# A nanobody against a bacterial NIPSNAP domain protein

The target was a NIPSNAP domain-containing protein from bacteria, possibly a single domain of it. Its site consisted mostly of helices, with an adjoining loop and a few strand residues.

Target sequence: MGKLMSGPIVEIRDYTIEAEWLEAYRQWAEEIAAPWLKANLDVIDFWMDCGIDADVGGSAPNVSPNGQPNVCWIIRWASKEDRDKGFAAFGSSPEWQAIWAQHPNANAYLHMNARFMEAVG

Starting nanobody: EVQLVESGGGLVQPGGSLTLSCAASGSISRYDYMAWYRQAPGKKRELVAGISLEGSTSYMDSVKGRFTISRDNAKNSVYLQMNSLRAEDTAVYYCAALKFEYDWGTRYWGQGTLVTVSS

Modelled complex:
Amino acid sequence: MGKLMSGPIVEIRDYTIEAEWLEAYRQWAEEIAAPWLKANLDVIDFWMDCGIDADVGGSAPNVSPNGQPNVCWIIRWASKEDRDKGFAAFGSSPEWQAIWAQHPNANAYLHMNARFMEAVG
Amino acid sequence: EVQLVESGGGLVQPGGSLTLSCAASGSISRYDYMAWYRQAPGKKRELVAGISLEGSTSYMDSVKGRFTISRDNAKNSVYLQMNSLRAEDTAVYYCAALKFEYDWGTRYWGQGTLVTVSS
């Protein structure tokens, strides 16, 4: 009948970084951003495109002219409420702000997507 | 959108000092972070110093102890005090205002001011 959202979830964050800036983004992510995120949030992992073409299919595929995501990181949360609190705290952190100030190009995010999912079973 | 105007650049001898100023067209309290970047010929623009809305500061390793960033919200201004200047500090210095959305955001740039350190 109604849906109850009281259990653990994951947040899957996908980005499409402009191709010209992808390697600079990789360096920033690898050297400072991903390590900090893994130390301060319950991150499952942080991944980037490895040069293997995406498989896109289905009866009505959603194909972006910007291509497919080339960055993905996944965060575990105890609940959506905990996620909202944790994300607000993380976003206002001066440590994170100093890390992001070193980002190679703020305008390189062609697309951003966040999905919230629960385990099956 | 904020407009940022840098001033205070110039020619200075090694070991000398300069104060850079950044005047904003509107309230700098609307931005999460204010920063100074620099770009030497043939090099990438790099973060030199930053200051959060709450006053927390960060510096690149090569300028720690020599440079100090500060902000004056009443004057909508940001400053970079540069002491013990070295030839490798020669660059165009840019003020920036940053608005964050977690792991993304926007940066608004000034036009830059040239600092030349030579004997």

Every structure and binding effect described here was computed, and none was measured. Numbering is sequential along each chain and follows no antibody scheme.

In the starting model, the binder's CDR1, CDR2 and framework met the target helix from P94 to Q102. CDR3 reached further, to target F87 and F90, the loop from H103 to Y109, and the strand residues R13, Y15 and M112.

## CDR3 and its CDR1 neighbors

Mutant 1 combined D to W at position 103 with R to Q at position 107. The prediction flagged a possible affinity loss, so the start remained the best design so far. Binder D103 had formed a salt bridge with target R13 and hydrogen bonds to Y15 and W73. Tryptophan instead lay against target R13, Y15, F87, F90 and M112. Binder R107 had hydrogen-bonded to the target backbone at A101, H103 and P104, whereas glutamine kept only the bond to H103. Lost polar contacts at either position could explain the result.

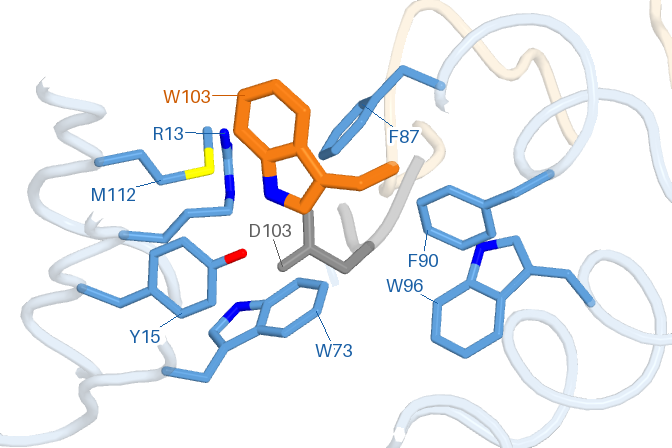
D to W at position 103 near target R13, Y15, F87 and F90, with the old side chain gray, the new one orange and target residues blue. In every panel, a dashed line is a polar contact in that particular model; a bond that most other predictions lack is treated as absent in the text.

Mutant 2 carried Y to M at position 33 and Y to I at position 102. For this pair, predicted binding was much lower, and neither was kept. Binder Y33 had rested against target Q97, A98 and A101, and binder Y102 against target F87, F90 and G91. The mutant could not be placed reliably on the target, so a need for either aromatic ring was only an inference.

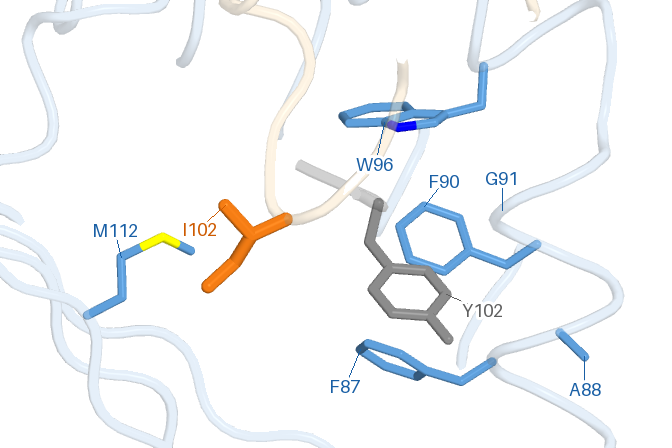
Y to I at position 102, overlaid on the earlier pose beside target F87, F90 and G91.

Mutant 3 had D to L at position 32 and T to L at position 106. Next to the best design so far, it was predicted to bind far worse and was dropped. Binder D32 had only grazed target Q97, as binder T106 had target W100 and A106. Such light contacts did not explain the loss, and the mutant gave no dependable complex to inspect.

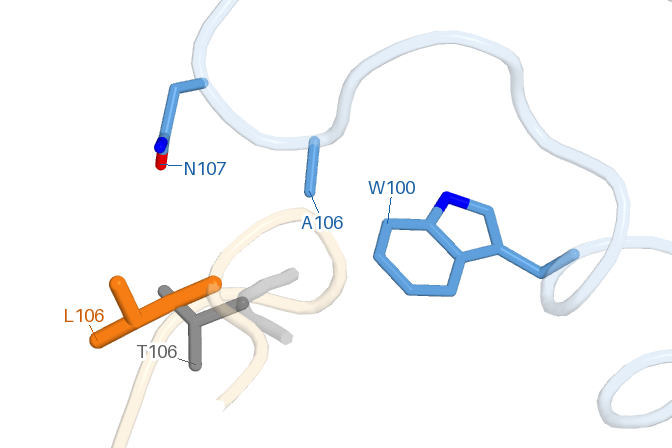
T to L at position 106, overlaid on the earlier pose beside target W100, A106 and N107.

Mutant 4 paired D to N at position 103 with G to K at position 105. Modeling suggested much looser binding, with no settled placement, and both were discarded. Asparagine lacked the charge that had paired with target R13. Binder G105 had brushed target W100 and A106, and a lysine there may have crowded them or altered the turn of CDR3.

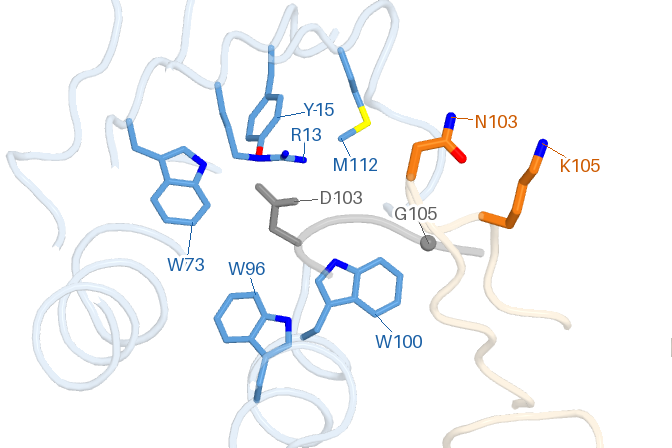
D to N at position 103 and G to K at position 105, overlaid on the earlier pose near target R13, Y15 and W100.

Mutant 5 made one substitution, W to I at position 104. The computed binding verdict was strongly favorable, and it became the best design so far. Tryptophan had contacted target Y109 and M112, while isoleucine sat against W100 and M112. Its neighbors shifted too: binder F100 gained contact with target W96, binder Y102 traded target F90 for A88, and binder D103 now lay against target F90 and W96. The smaller, branched side chain probably let CDR3 settle better on this hydrophobic surface.

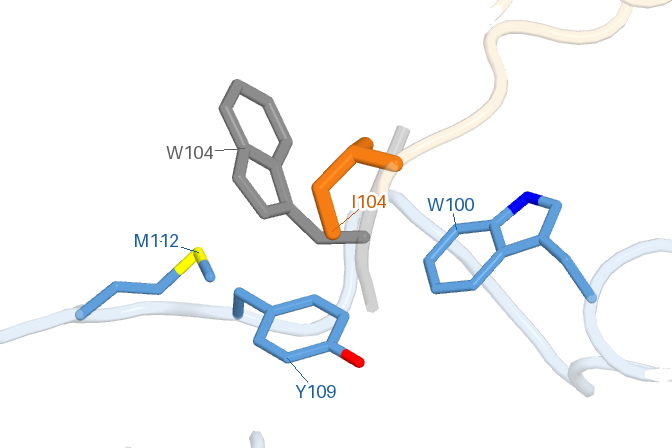
W to I at position 104 among target W100, Y109 and M112.

Mutant 6, built on I104, combined F to Q at position 100, D to K at position 103 and R to F at position 107. The prediction flagged a possible large affinity loss, and none was retained. Binder F100 had covered target G91, W96, Q97 and W100. With no credible complex, the causes remained conjecture: glutamine offered less hydrophobic surface, lysine brought a positive charge toward target R13, and phenylalanine could not make arginine's hydrogen bonds.

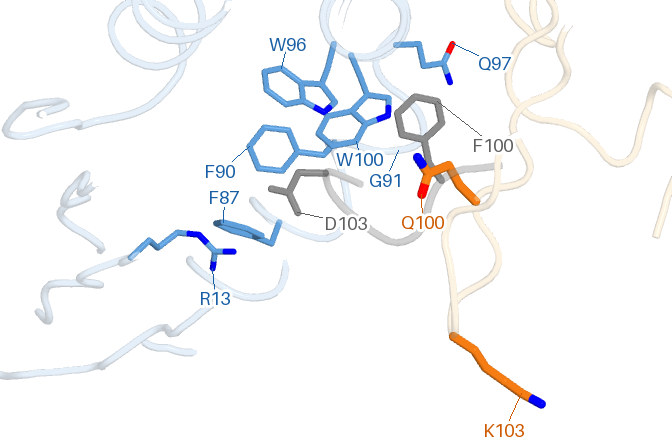
F to Q at position 100 and D to K at position 103, overlaid on the earlier pose near target R13, W96 and W100.

## CDR1 and CDR2 along the helix

Mutant 7 carried Y to R at position 33 and S to I at position 56. Predicted binding was much lower, so both were left behind. Binder Y33 had lain across target Q97, A98 and A101, and binder S56 against target P94. The new contacts were uncertain, but a flexible, charged arginine may have suited those alanines less than a flat ring did.

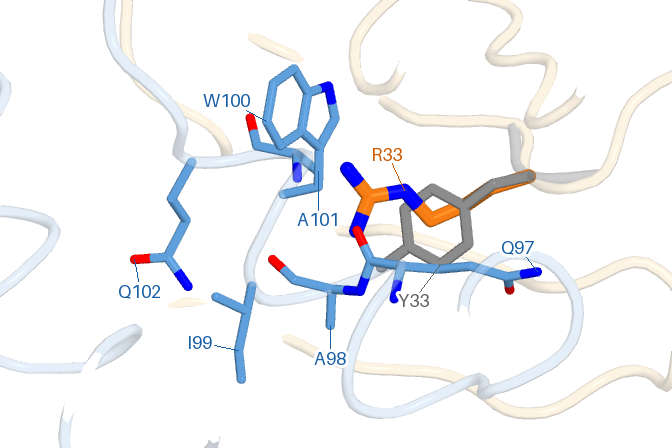
Y to R at position 33, overlaid on the earlier pose beside target Q97, A98 and A101.

Mutant 8 had Y to K at position 33, E to A at position 54 and F to I at position 100. Compared with the best design so far, it was expected to bind far worse and was set aside. No reliable arrangement emerged. Binder E54 had made no lasting contact, so the likelier cause was removal of the rings at 33 and 100, which both met target Q97.

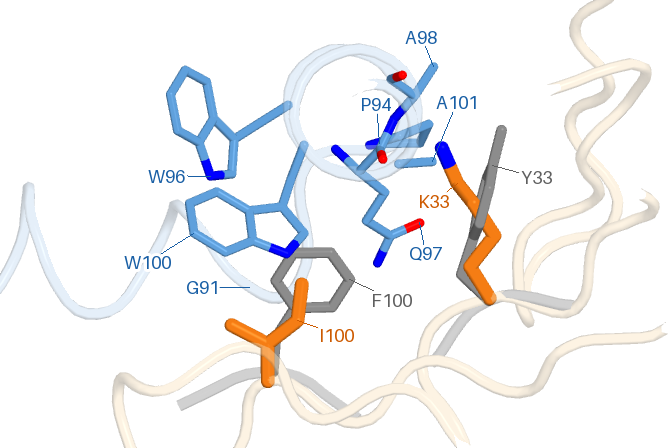
Y to K at position 33 and F to I at position 100, overlaid on the earlier pose near target W96, Q97 and A101.

## The pocket at target R13, and CDR2

Mutant 9 combined S to G at position 52, S to R at position 56 and D to Y at position 103. The modeled complex suggested looser binding, and it was not kept. Glycine gave up light contact with target P94 and Q97, arginine added a salt bridge to target E95, and tyrosine hydrogen-bonded to target R13 and Y15 while lying against F87, F90 and W96. These contacts did not explain the loss, a reminder that added contacts need not improve a design.

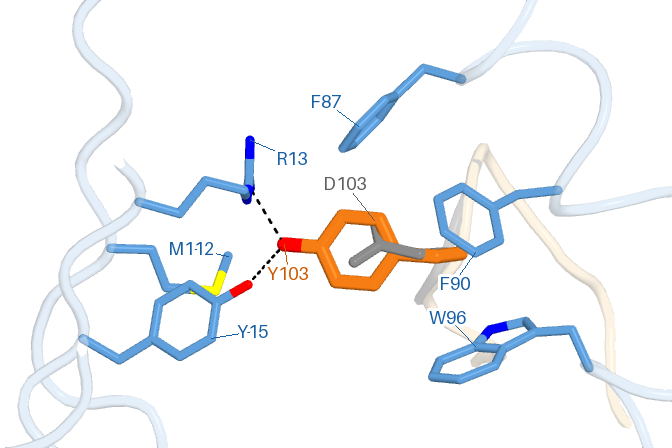
D to Y at position 103 among target R13, Y15, F87, F90 and W96.

Mutant 10 paired Y to I at position 33 with D to V at position 103. The computed verdict was strongly unfavorable, and both were dropped. Its position on the target was unresolved. Isoleucine may have covered the helix less well than tyrosine, and valine, though compatible with target F90 and W96, offered no charge to nearby R13.

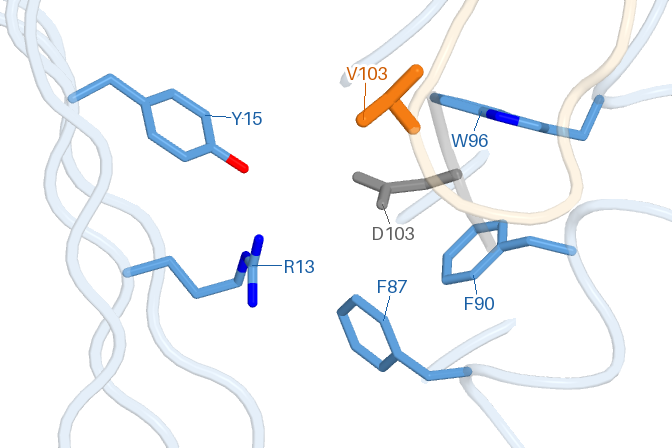
D to V at position 103, overlaid on the earlier pose near target R13, F90 and W96.

Mutant 11 had E to D at position 54 and D to E at position 103. The prediction flagged a possible affinity gain, and both entered the best design so far. Binder E103 kept aspartate's contacts with target F90 and W96, adding F87 and a salt bridge to R13, which had not been a steady contact in mutant 5. Binder D54 came just within reach of target P94, and binder S52 gained a hydrogen bond to target Q97. Either substitution could have been responsible.

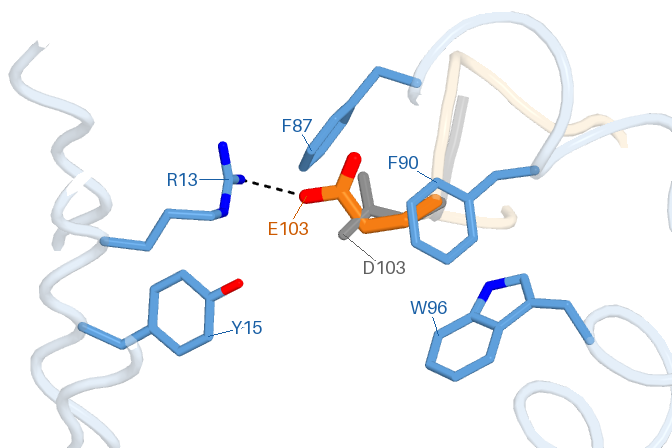
D to E at position 103 among target R13, F87, F90 and W96.

## CDR3 and the helical face

Mutant 12 changed only Y to G at position 102. Predicted binding held about steady, and the substitution was not adopted. Tyrosine had leaned on target F87 and A88 and shared a backbone hydrogen bond with G91, while glycine merely skimmed F87, F90 and G91. The ring therefore appeared dispensable in this background.

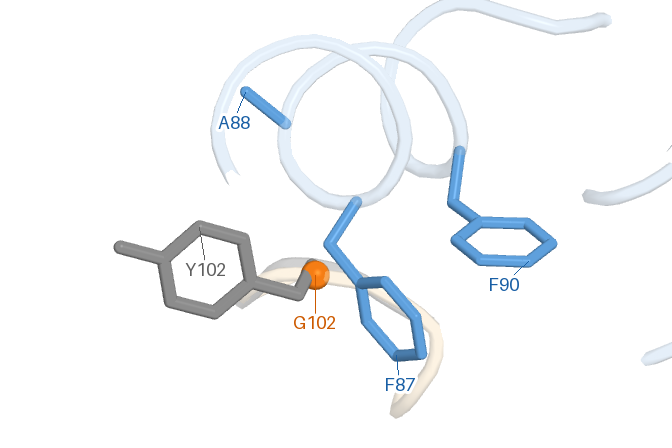
Y to G at position 102 beside target F87, A88 and F90.

Mutant 13 combined L to I at position 98 with E to D at position 103. It was predicted to bind about as well as the best design so far, which stayed unchanged. Isoleucine met target A101 as leucine had, and aspartate preserved the salt bridge to target R13 and the aromatic contacts. Charge seemed to matter more than length at 103.

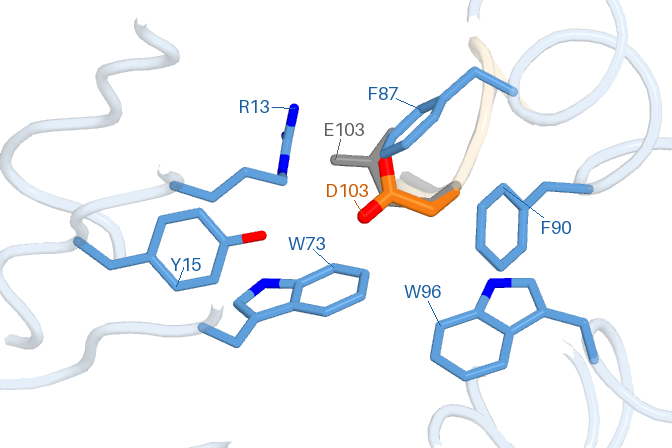
E to D at position 103 among target R13, F87, F90 and W96.

Mutant 14 carried D to A at position 32, S to R at position 52 and R to F at position 107. Modeling suggested much looser binding, and none was kept. No trustworthy complex resulted. Binder D32 had made only faint contact, but arginine may have been too bulky where binder S52 met target P94 and Q97. Phenylalanine also could not replace binder R107's hydrogen bonds to the target backbone at A101 and H103.

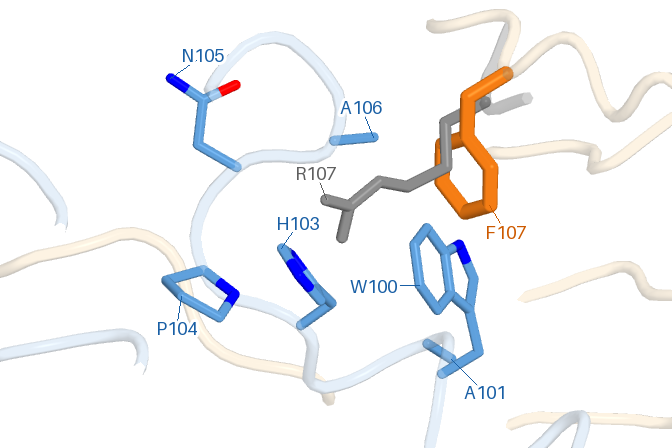
R to F at position 107, overlaid on the earlier pose beside target A101, H103 and P104.

Mutant 15 combined S to Y at position 58, L to I at position 98 and Y to G at position 102. The computed verdict was favorable, making it the best design so far. Binder S58 had hardly reached target A98, whereas tyrosine lay against A98 and Q102 and hydrogen-bonded to the latter. Binder M60 also gained contact with target Q102. Binder I98 still met target A101, and binder G102 again made little contact. Those two substitutions had appeared in neutral mutants, making Y58 a plausible contributor, although it was never tested alone.

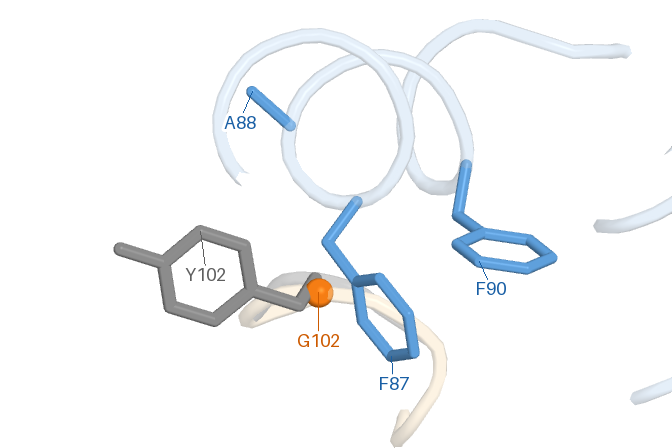
Y to G at position 102 near target F87, A88 and F90.

Mutant 16 had Y to F at position 33, S to T at position 56 and E to D at position 103. The prediction flagged little or no change in affinity, and none was adopted. Phenylalanine kept target Q97 and A101 and added A98, threonine still met target P94, and aspartate held the salt bridge to target R13 without the hydrogen bond to Y15. Binder Y58's hydrogen bond and M60's contact with target Q102 also lapsed, at no evident net cost.

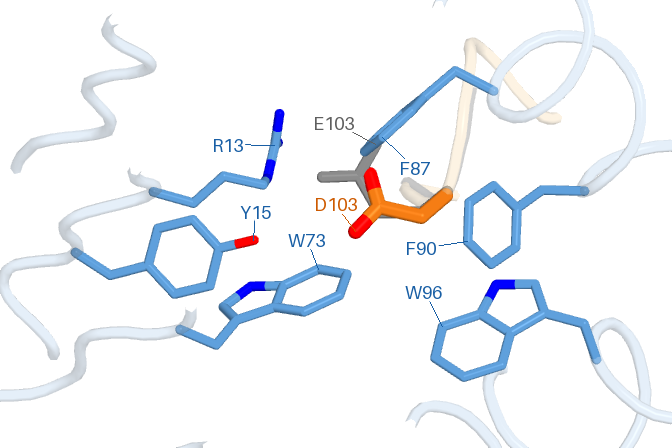
E to D at position 103 near target R13, Y15 and W96.

## The interface as a whole

The best design overall was mutant 15, predicted to bind far better than the start. It differed from the start by binder D54, Y58, I98, G102, E103 and I104.

Final sequence: EVQLVESGGGLVQPGGSLTLSCAASGSISRYDYMAWYRQAPGKKRELVAGISLDGSTYYMDSVKGRFTISRDNAKNSVYLQMNSLRAEDTAVYYCAAIKFEGEIGTRYWGQGTLVTVSS

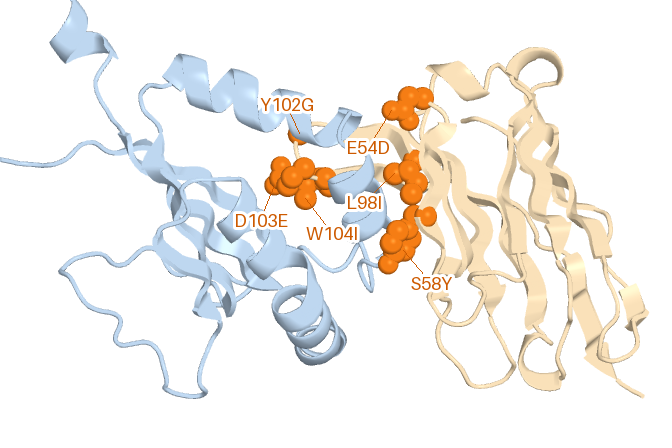
The whole final complex, with the target pale blue, the binder pale orange and side chains that differ from the start as orange spheres.

The predictions favored a CDR3 with isoleucine rather than tryptophan at 104, against target W100, Y109 and M112, the only gain traced to a single substitution. They also favored either acid at binder position 103, facing target R13. Along the helix, the preferred designs had aromatic rings at binder positions 33, 58 and 100, small polar residues at 52 and 56, and leucine or isoleucine at 98. Binder R107 donated hydrogen bonding to the target loop's backbone, while binder position 102 needed no side chain in the later designs.

The predictions disfavored mutants that lost the acid at 103, the rings at 33 or 100, or the arginine at 107. They also disfavored those with long basic side chains at 52, 56 or 105, or leucines at 32 and 106. Each of those substitutions came with others, so its individual cost remained an inference.